# Fitting a minibinder to a NIPSNAP domain

Let us begin with a tryptophan. It sits in a loop just past the end of a strand, where it offers a broad aromatic face to a partner. It belongs to our target, a NIPSNAP domain-containing protein from Solea senegalensis.

The target sequence, which may be one domain of the protein: MLRLTSCFLKRGGAARAAQPCVRLSTGPQREHKTFYEFRTYCLRPDQNASFLKLTNEKIHLRTSHSQLIGYWSVEYGGLNQVFHIWEYESYAQRAAVRAALAQDDTWISEYISKATPMMTSQDNEVTYLVPWSNLQRAPQENGNPRLLMSVTQRTVSPASSCQ

Our starting minibinder, 86 residues long: MDLKELLKKVSVENGVEIDLIVFIIKDPSSADDDAIQKVVFLFAVKKDGKSRLVRFDFNVKGSEITYDKLMELAKKSLKELDRLLS

Modelled complex:
């Protein structure tokens, strides 16, 4: 939860304002703070190609709801995986997007119902852009996003994805 | 050499265009400023109209996440990327 250490001391509302850095991005999201959701799907090995084909054909049904930063298939470090990143202005916006997707009959019937059986697991991570790093997205081809590209994942620590 | 110069050098040497984006993932259950956080370096590598993403993760104490530390890790990651591209 949100507290932190830093909640030291004070009384009244002014004391509340003295909880500066420890609550940033660590608890329930802050409204109106842009964040990025990393998503990783592990796919059945015999469904990997079918999943990529389906996703290439239908991803426009999802990108009409929110901003895709990039979508990659993993070539090294995690076989039969895809990794994709979505931008949200706030958790409220993400909640609205998820609610809209849950009511989008075309998205459900043409993608989710077919794609979900091809997955063995899904994971997500809430991340925040480092302010000085340029918000440089994967290059778009001819004005359209490149949806599926190879990815090499490396970690310096023993973090694993679908293992 | 600063990071922009190194990025340009690696890009030219390998015939690619490279962009870097950096993210931090924090443990949502921790209020400790010194808790370990994951710093993620994403390199988007474009060649011949195709793009690849190469990801490097580092676990860093929150109190040690400074501009200089991130520059150090970015350069370390970029040098390893250079090896992977060659």

Every structure and every verdict on binding here is computed, not measured.

At the outset, the binder's second helix rests against that tryptophan, W132. Its first strand pairs with target Y128 and V130, and its third runs along target S150 to V156. All three binder strands send side chains toward target F38. Each trial applies replacements to the current lead, the best design so far, and is judged against it.

## Trial 1: F to W at position 23, D to I at position 57

F to W at position 23, with D to I at position 57, is predicted to be severely damaging. On the first strand, binder F23 lies among target Y36, F38 and T127 to L129; tryptophan also reaches I85 and L135. On the third, isoleucine loses the aspartate's contact with target T155 and its backbone hydrogen bond to V156. The binder shifts, and pairing with target S150 breaks too. Weaker strand pairing may outweigh the larger ring's reach.

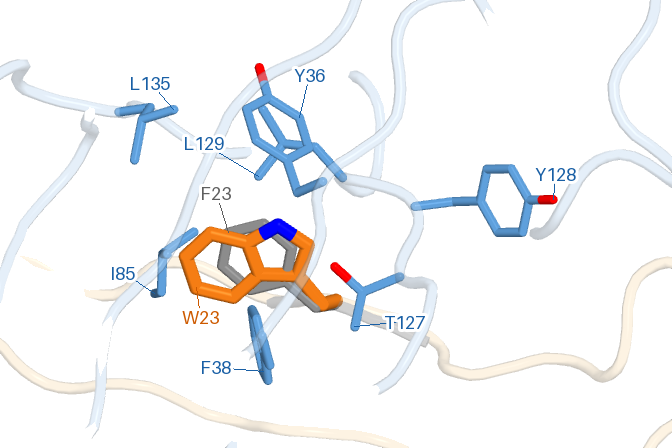
F to W at position 23 near target Y36, F38 and L135, with the old binder overlaid on the new pose, the old side chain gray, the new one orange and target residues blue. These views use one predicted model apiece and draw its polar contacts as dashes; only those that persist from model to model count as bonds in the text.

## Trial 2: I to Y at position 21, L to Q at position 42

With I to Y at position 21 and L to Q at position 42, the design is far less likely to bind, by the model. Beforehand, binder I21, in a loop, only grazes the target around N134, and L42, on the second strand, grazes target F38 and I85. Afterward the binder cannot be placed reliably. A polar glutamine may suit that hydrophobic patch poorly, but we have no trustworthy contacts to check.

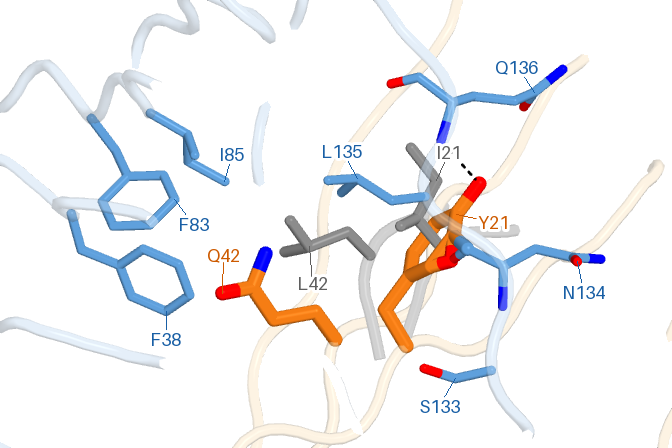
I to Y at position 21 and L to Q at position 42, with target F38, I85 and N134.

## Trial 3: A to I at position 31, K to Q at position 46

A to I at position 31 and K to Q at position 46 are predicted to be tolerated, without gain. The loop isoleucine finds target P28, where alanine had no stable partner. Position 46, on the second strand, holds no lasting contact either way.

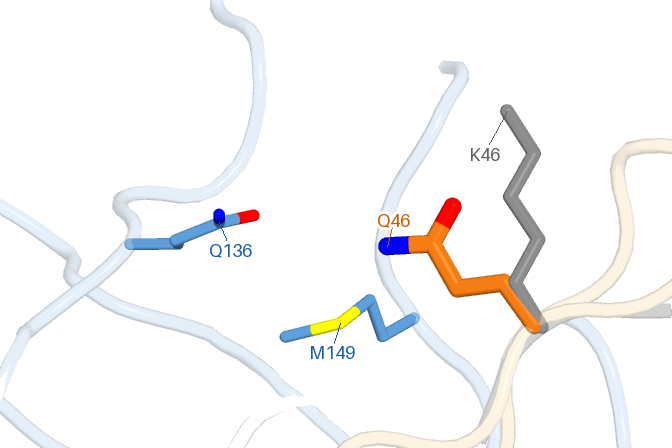
K to Q at position 46 near target Q136 and M149, with the old binder overlaid.

## Trial 4: R to N at position 52, L to I at position 70

R to N at position 52, alongside L to I at position 70, is computed to be about neutral. On the third strand, position 52 trades target S150 for M149. In the helix, isoleucine keeps target W132 but lets go of V130. The starting design remains the current lead.

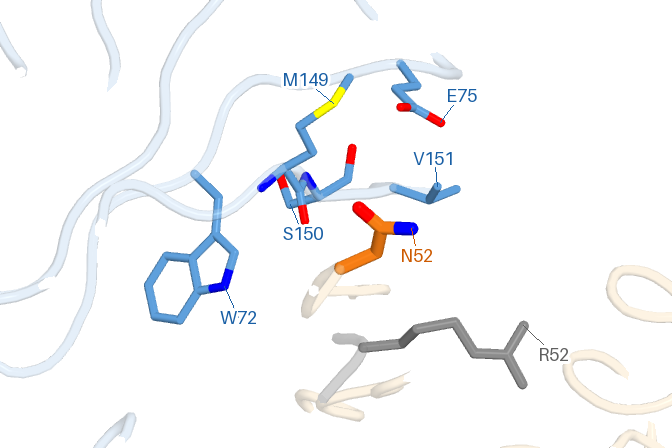
R to N at position 52, with target E75, M149 and S150.

## Trial 5: D to E at position 19, P to Y at position 28

D to E at position 19 and P to Y at position 28 are expected to leave affinity much the same. Both sit in binder loops. The longer acid still leans on target Q136, and the tyrosine merely brushes target Y128, adding little to a proline that had no regular contact.

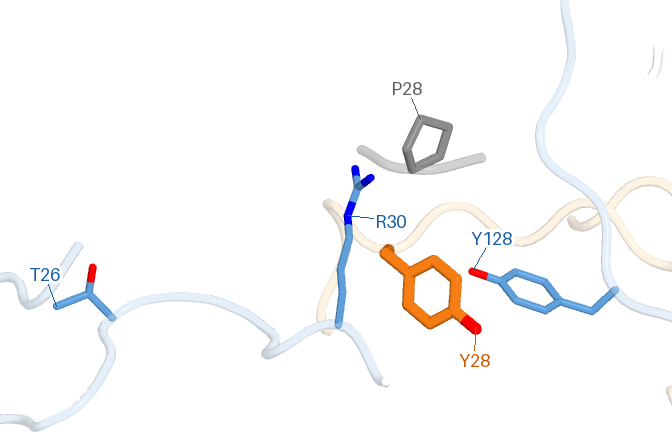
P to Y at position 28, with target T26, R30 and Y128.

## Trial 6: L to E at position 20, A to W at position 44

L to E at position 20, with A to W at position 44, is computed to be favorable. Loop position 20 gives up a faint touch on target N134. On the second strand, where alanine had no stable partner, tryptophan reaches target W72. The binder resettles, bringing its I25 against target F38. The aromatic packing is the likeliest explanation, although neither replacement is tested alone. We carry both forward in the current lead.

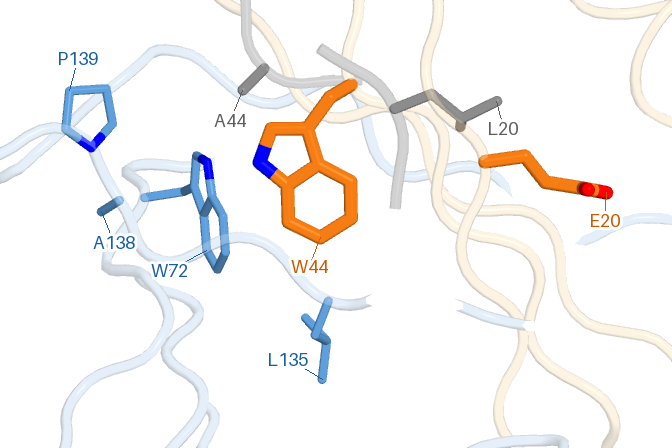
A to W at position 44 and L to E at position 20, with target W72, L135, A138 and P139.

## Trial 7: S to F at position 51, N to S at position 59

After S to F at position 51 and N to S at position 59, both on the third strand, the design is about as likely to bind, by the model. Phenylalanine covers target P139 and M149, where serine only skimmed M149, and position 59 loses a light touch on target P158. Binder D57 also loses its backbone bond to target V156, perhaps cancelling the gain.

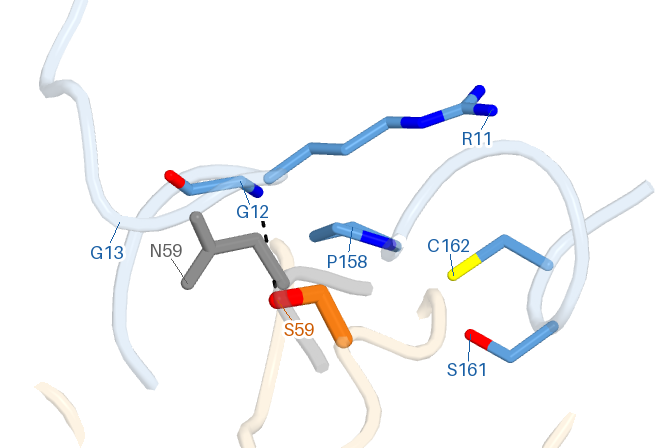
N to S at position 59, with target R11, P158 and S161.

## Trial 8: D to R at position 19, R to L at position 83

D to R at position 19 and R to L at position 83 come out roughly level by the score. The loop residue loses its slight contact with target Q136, while the helix leucine removes a positive charge near target R154. We might expect relief of that repulsion to help, but the pair shows no benefit.

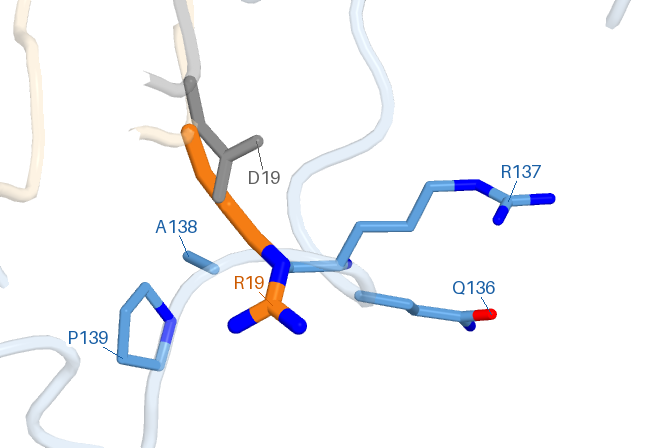
D to R at position 19, with target Q136 to P139.

## Trial 9: R to N at position 55, K to A at position 76

R to N at position 55, with K to A at position 76, is expected to reduce affinity sharply. From the third strand, binder R55 lies against target F38 and Q153, forms a salt bridge with E125, and pairs its backbone with T152 and R154. Short, neutral asparagine retains only glancing contacts. Helix position 76 has no steady partner before or after, so we suspect the missing arginine.

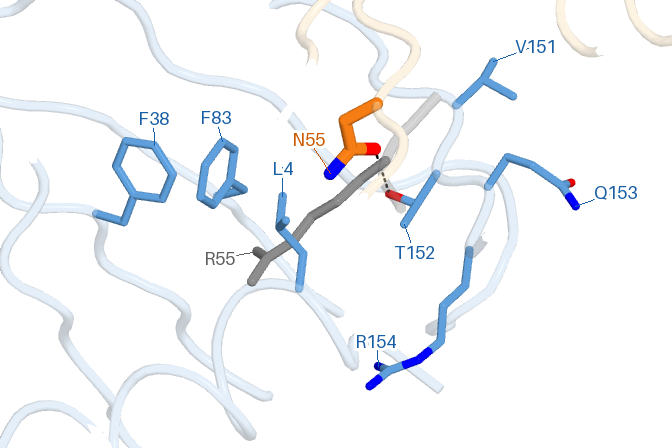
R to N at position 55, with target F38, T152, Q153 and R154.

## Trial 10: I to M at position 65, L to A at position 70

I to M at position 65 plus L to A at position 70 is inferior by the score. Loop position 65 moves from target F8 to target L24. In the helix, alanine scarcely reaches target W132, which leucine pressed against, and binder M71 loses that ring as well. The tryptophan may need more hydrophobic cover than alanine supplies, though the methionine could share the blame.

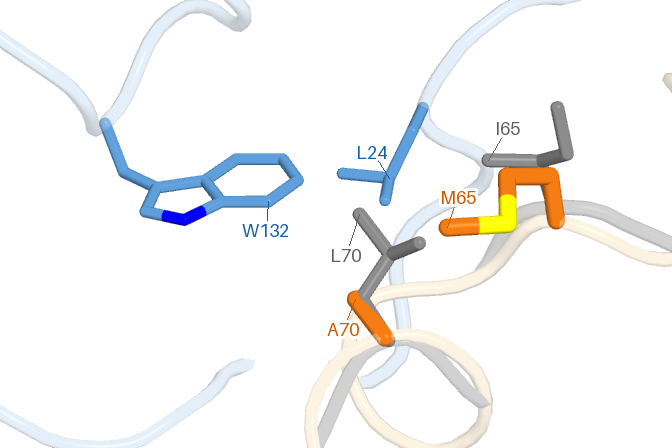
L to A at position 70 and I to M at position 65 near target L24 and W132, with the old binder overlaid.

## Trial 11: K to R at position 46, R to A at position 55

K to R at position 46 and R to A at position 55 are computed to be unfavorable. In the current lead, binder K46 hydrogen-bonds to target Q136; arginine does not. Alanine at 55 forfeits the salt bridge to target E125, the packing on F38 and the backbone pairing. This again suggests that a long, positive side chain helps seat the third strand.

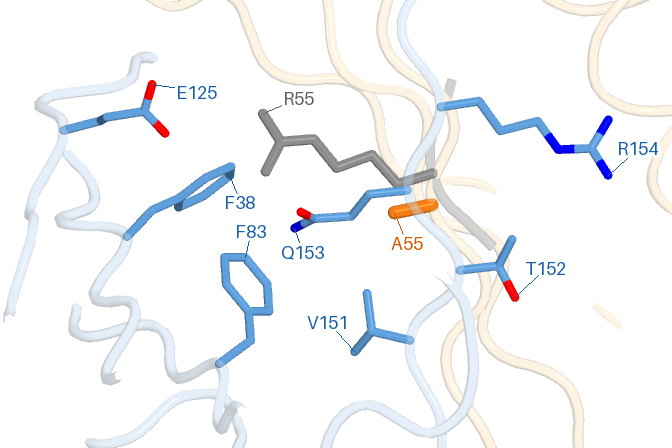
R to A at position 55, with target F38, E125 and R154.

## Trial 12: V to Y at position 22, I to M at position 65

V to Y at position 22, with I to M at position 65, is predicted to be damaging. The first-strand tyrosine preserves valine's hydrogen bonds to target V130 and S133 and adds contact with W132. The methionine leaves target F8 and only grazes R23 and L24. Elsewhere, binder F23 loses target Y128 and L135, and binder D57 unpairs from target V156. Either replacement could be responsible.

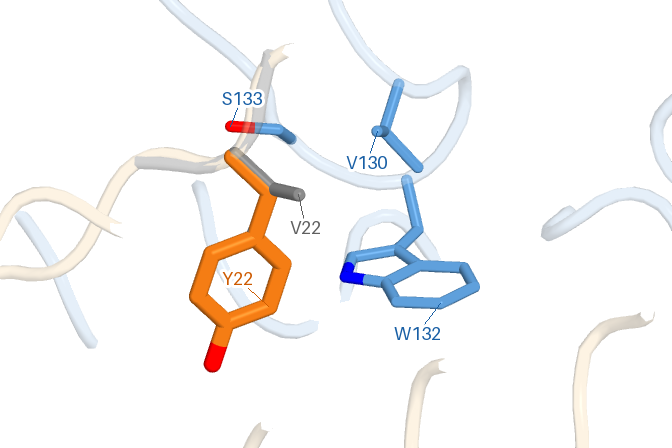
V to Y at position 22 near target V130, W132 and S133, with the old binder overlaid.

## Trial 13: V to T at position 22, N to D at position 59

V to T at position 22 and N to D at position 59 are predicted to be tolerated, but no better. Threonine, shaped much like valine, keeps the contacts with target V130 and S133. Aspartate exchanges a brush with target P158 for a hydrogen bond to S157, while binder K38 loses its salt bridge to target E125. These effects may balance.

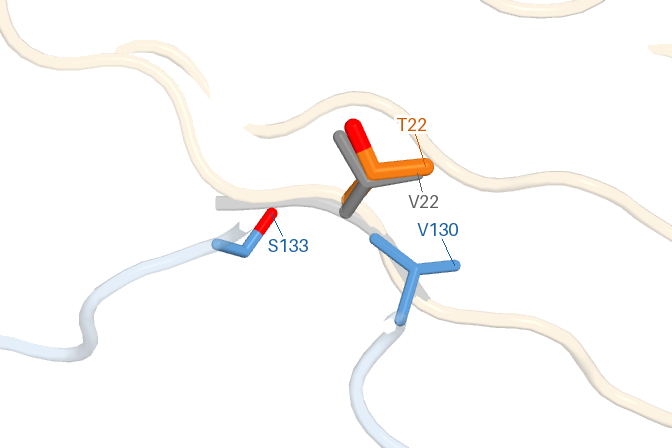
V to T at position 22 near target V130 and S133, with the old binder overlaid.

## Trial 14: P to H at position 28, L to I at position 70

P to H at position 28 and L to I at position 70 make the design less likely to bind, by the model. Neither residue at 28 engages the target, and isoleucine at 70 nearly loses target W132. In trial 4 it kept that contact and was tolerated, so what matters may be whether the side chain reaches the ring in a given pose.

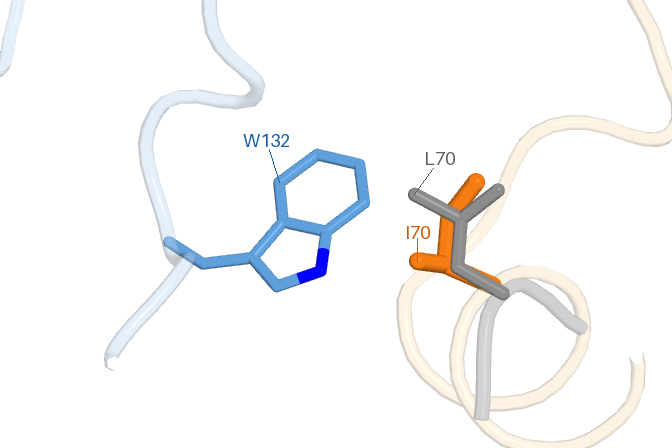
L to I at position 70 beside target W132, with the old binder overlaid.

## Trial 15: I to L at position 24, Y to K at position 67

I to L at position 24, with Y to K at position 67, is expected to enhance affinity. Binder I24 paired with target Y128 and touched V130. Leucine instead occupies the patch of target Y36, F38 and T127 to L129, previously home to binder F23, which now takes over from binder V22 in pairing with target V130. In effect, the first strand slides by one residue.

In the helix, lysine keeps target W132 but drops the tyrosine's contacts with target K10 and R11. The new alignment plausibly fits better, though we cannot divide the credit. Both replacements enter the current lead.

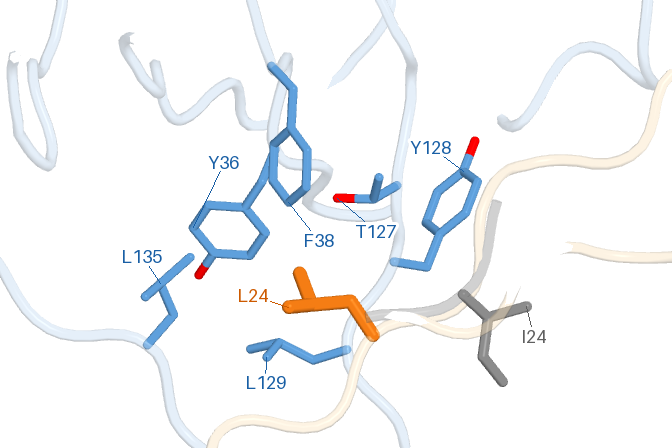
I to L at position 24 among target Y36, F38 and T127 to L129, with the old binder overlaid.

## Trial 16: S to D at position 29, S to Y at position 51

S to D at position 29 and S to Y at position 51 are computed to make little difference. Loop position 29 remains unengaged. Tyrosine at 51 swaps a backbone hydrogen bond with target E141 for packing against P139, R146 and M149. As in trial 7, a ring here brings no evident advantage, and the current lead stays.

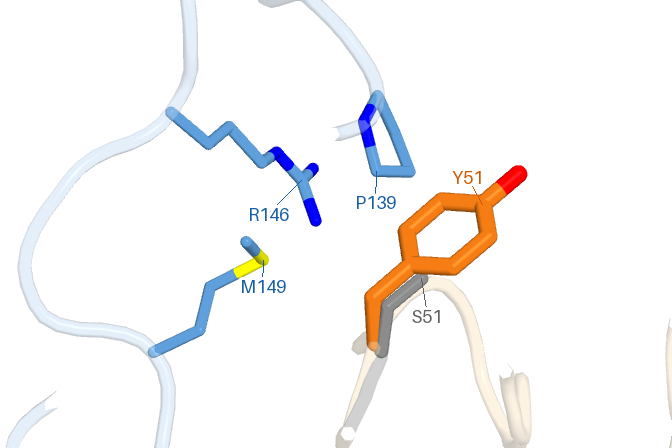
S to Y at position 51 near target P139, R146 and M149, with the old binder overlaid.

## What this target wants

The best design comes from trial 15 and is far superior to the start by the score. It carries L to E at position 20, I to L at position 24, A to W at position 44 and Y to K at position 67.

Its sequence: MDLKELLKKVSVENGVEIDEIVFLIKDPSSADDDAIQKVVFLFWVKKDGKSRLVRFDFNVKGSEITKDKLMELAKKSLKELDRLLS

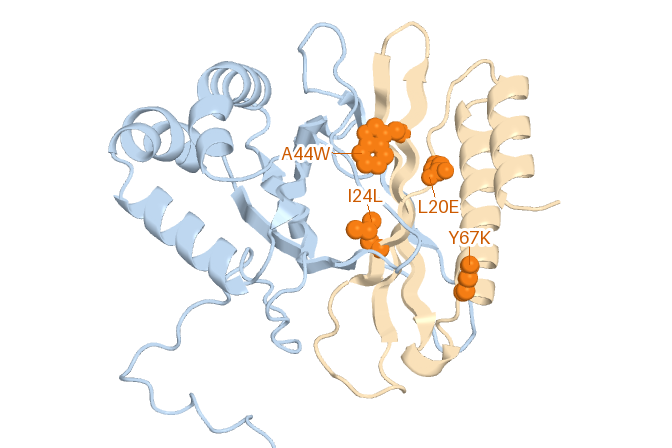
The whole final complex, with the target pale blue, the binder pale orange and side chains that differ from the start as orange spheres.

The predictions favor a binder that pairs with two target strands. In the confidently modelled final complex, binder F23, I25 and D27 make backbone bonds to target V130, Y128 and V126, while binder L53, R55 and D57 do so with target S150, T152 and R154.

Between these edges, they favor hydrophobic side chains: binder L24 against target Y36 and F38, and binder W44 and L53 against target W72. Position 55 appears to need arginine's length and charge to span target F38 and E125. On the helix, binder K67, L70 and M71 supply side chains long enough to cover target W132.

The predictions argue against shortening binder R55, withdrawing position 70 from the tryptophan, or adding bulk at the expense of strand pairing. Because the replacements all come in pairs, each of these preferences remains an inference.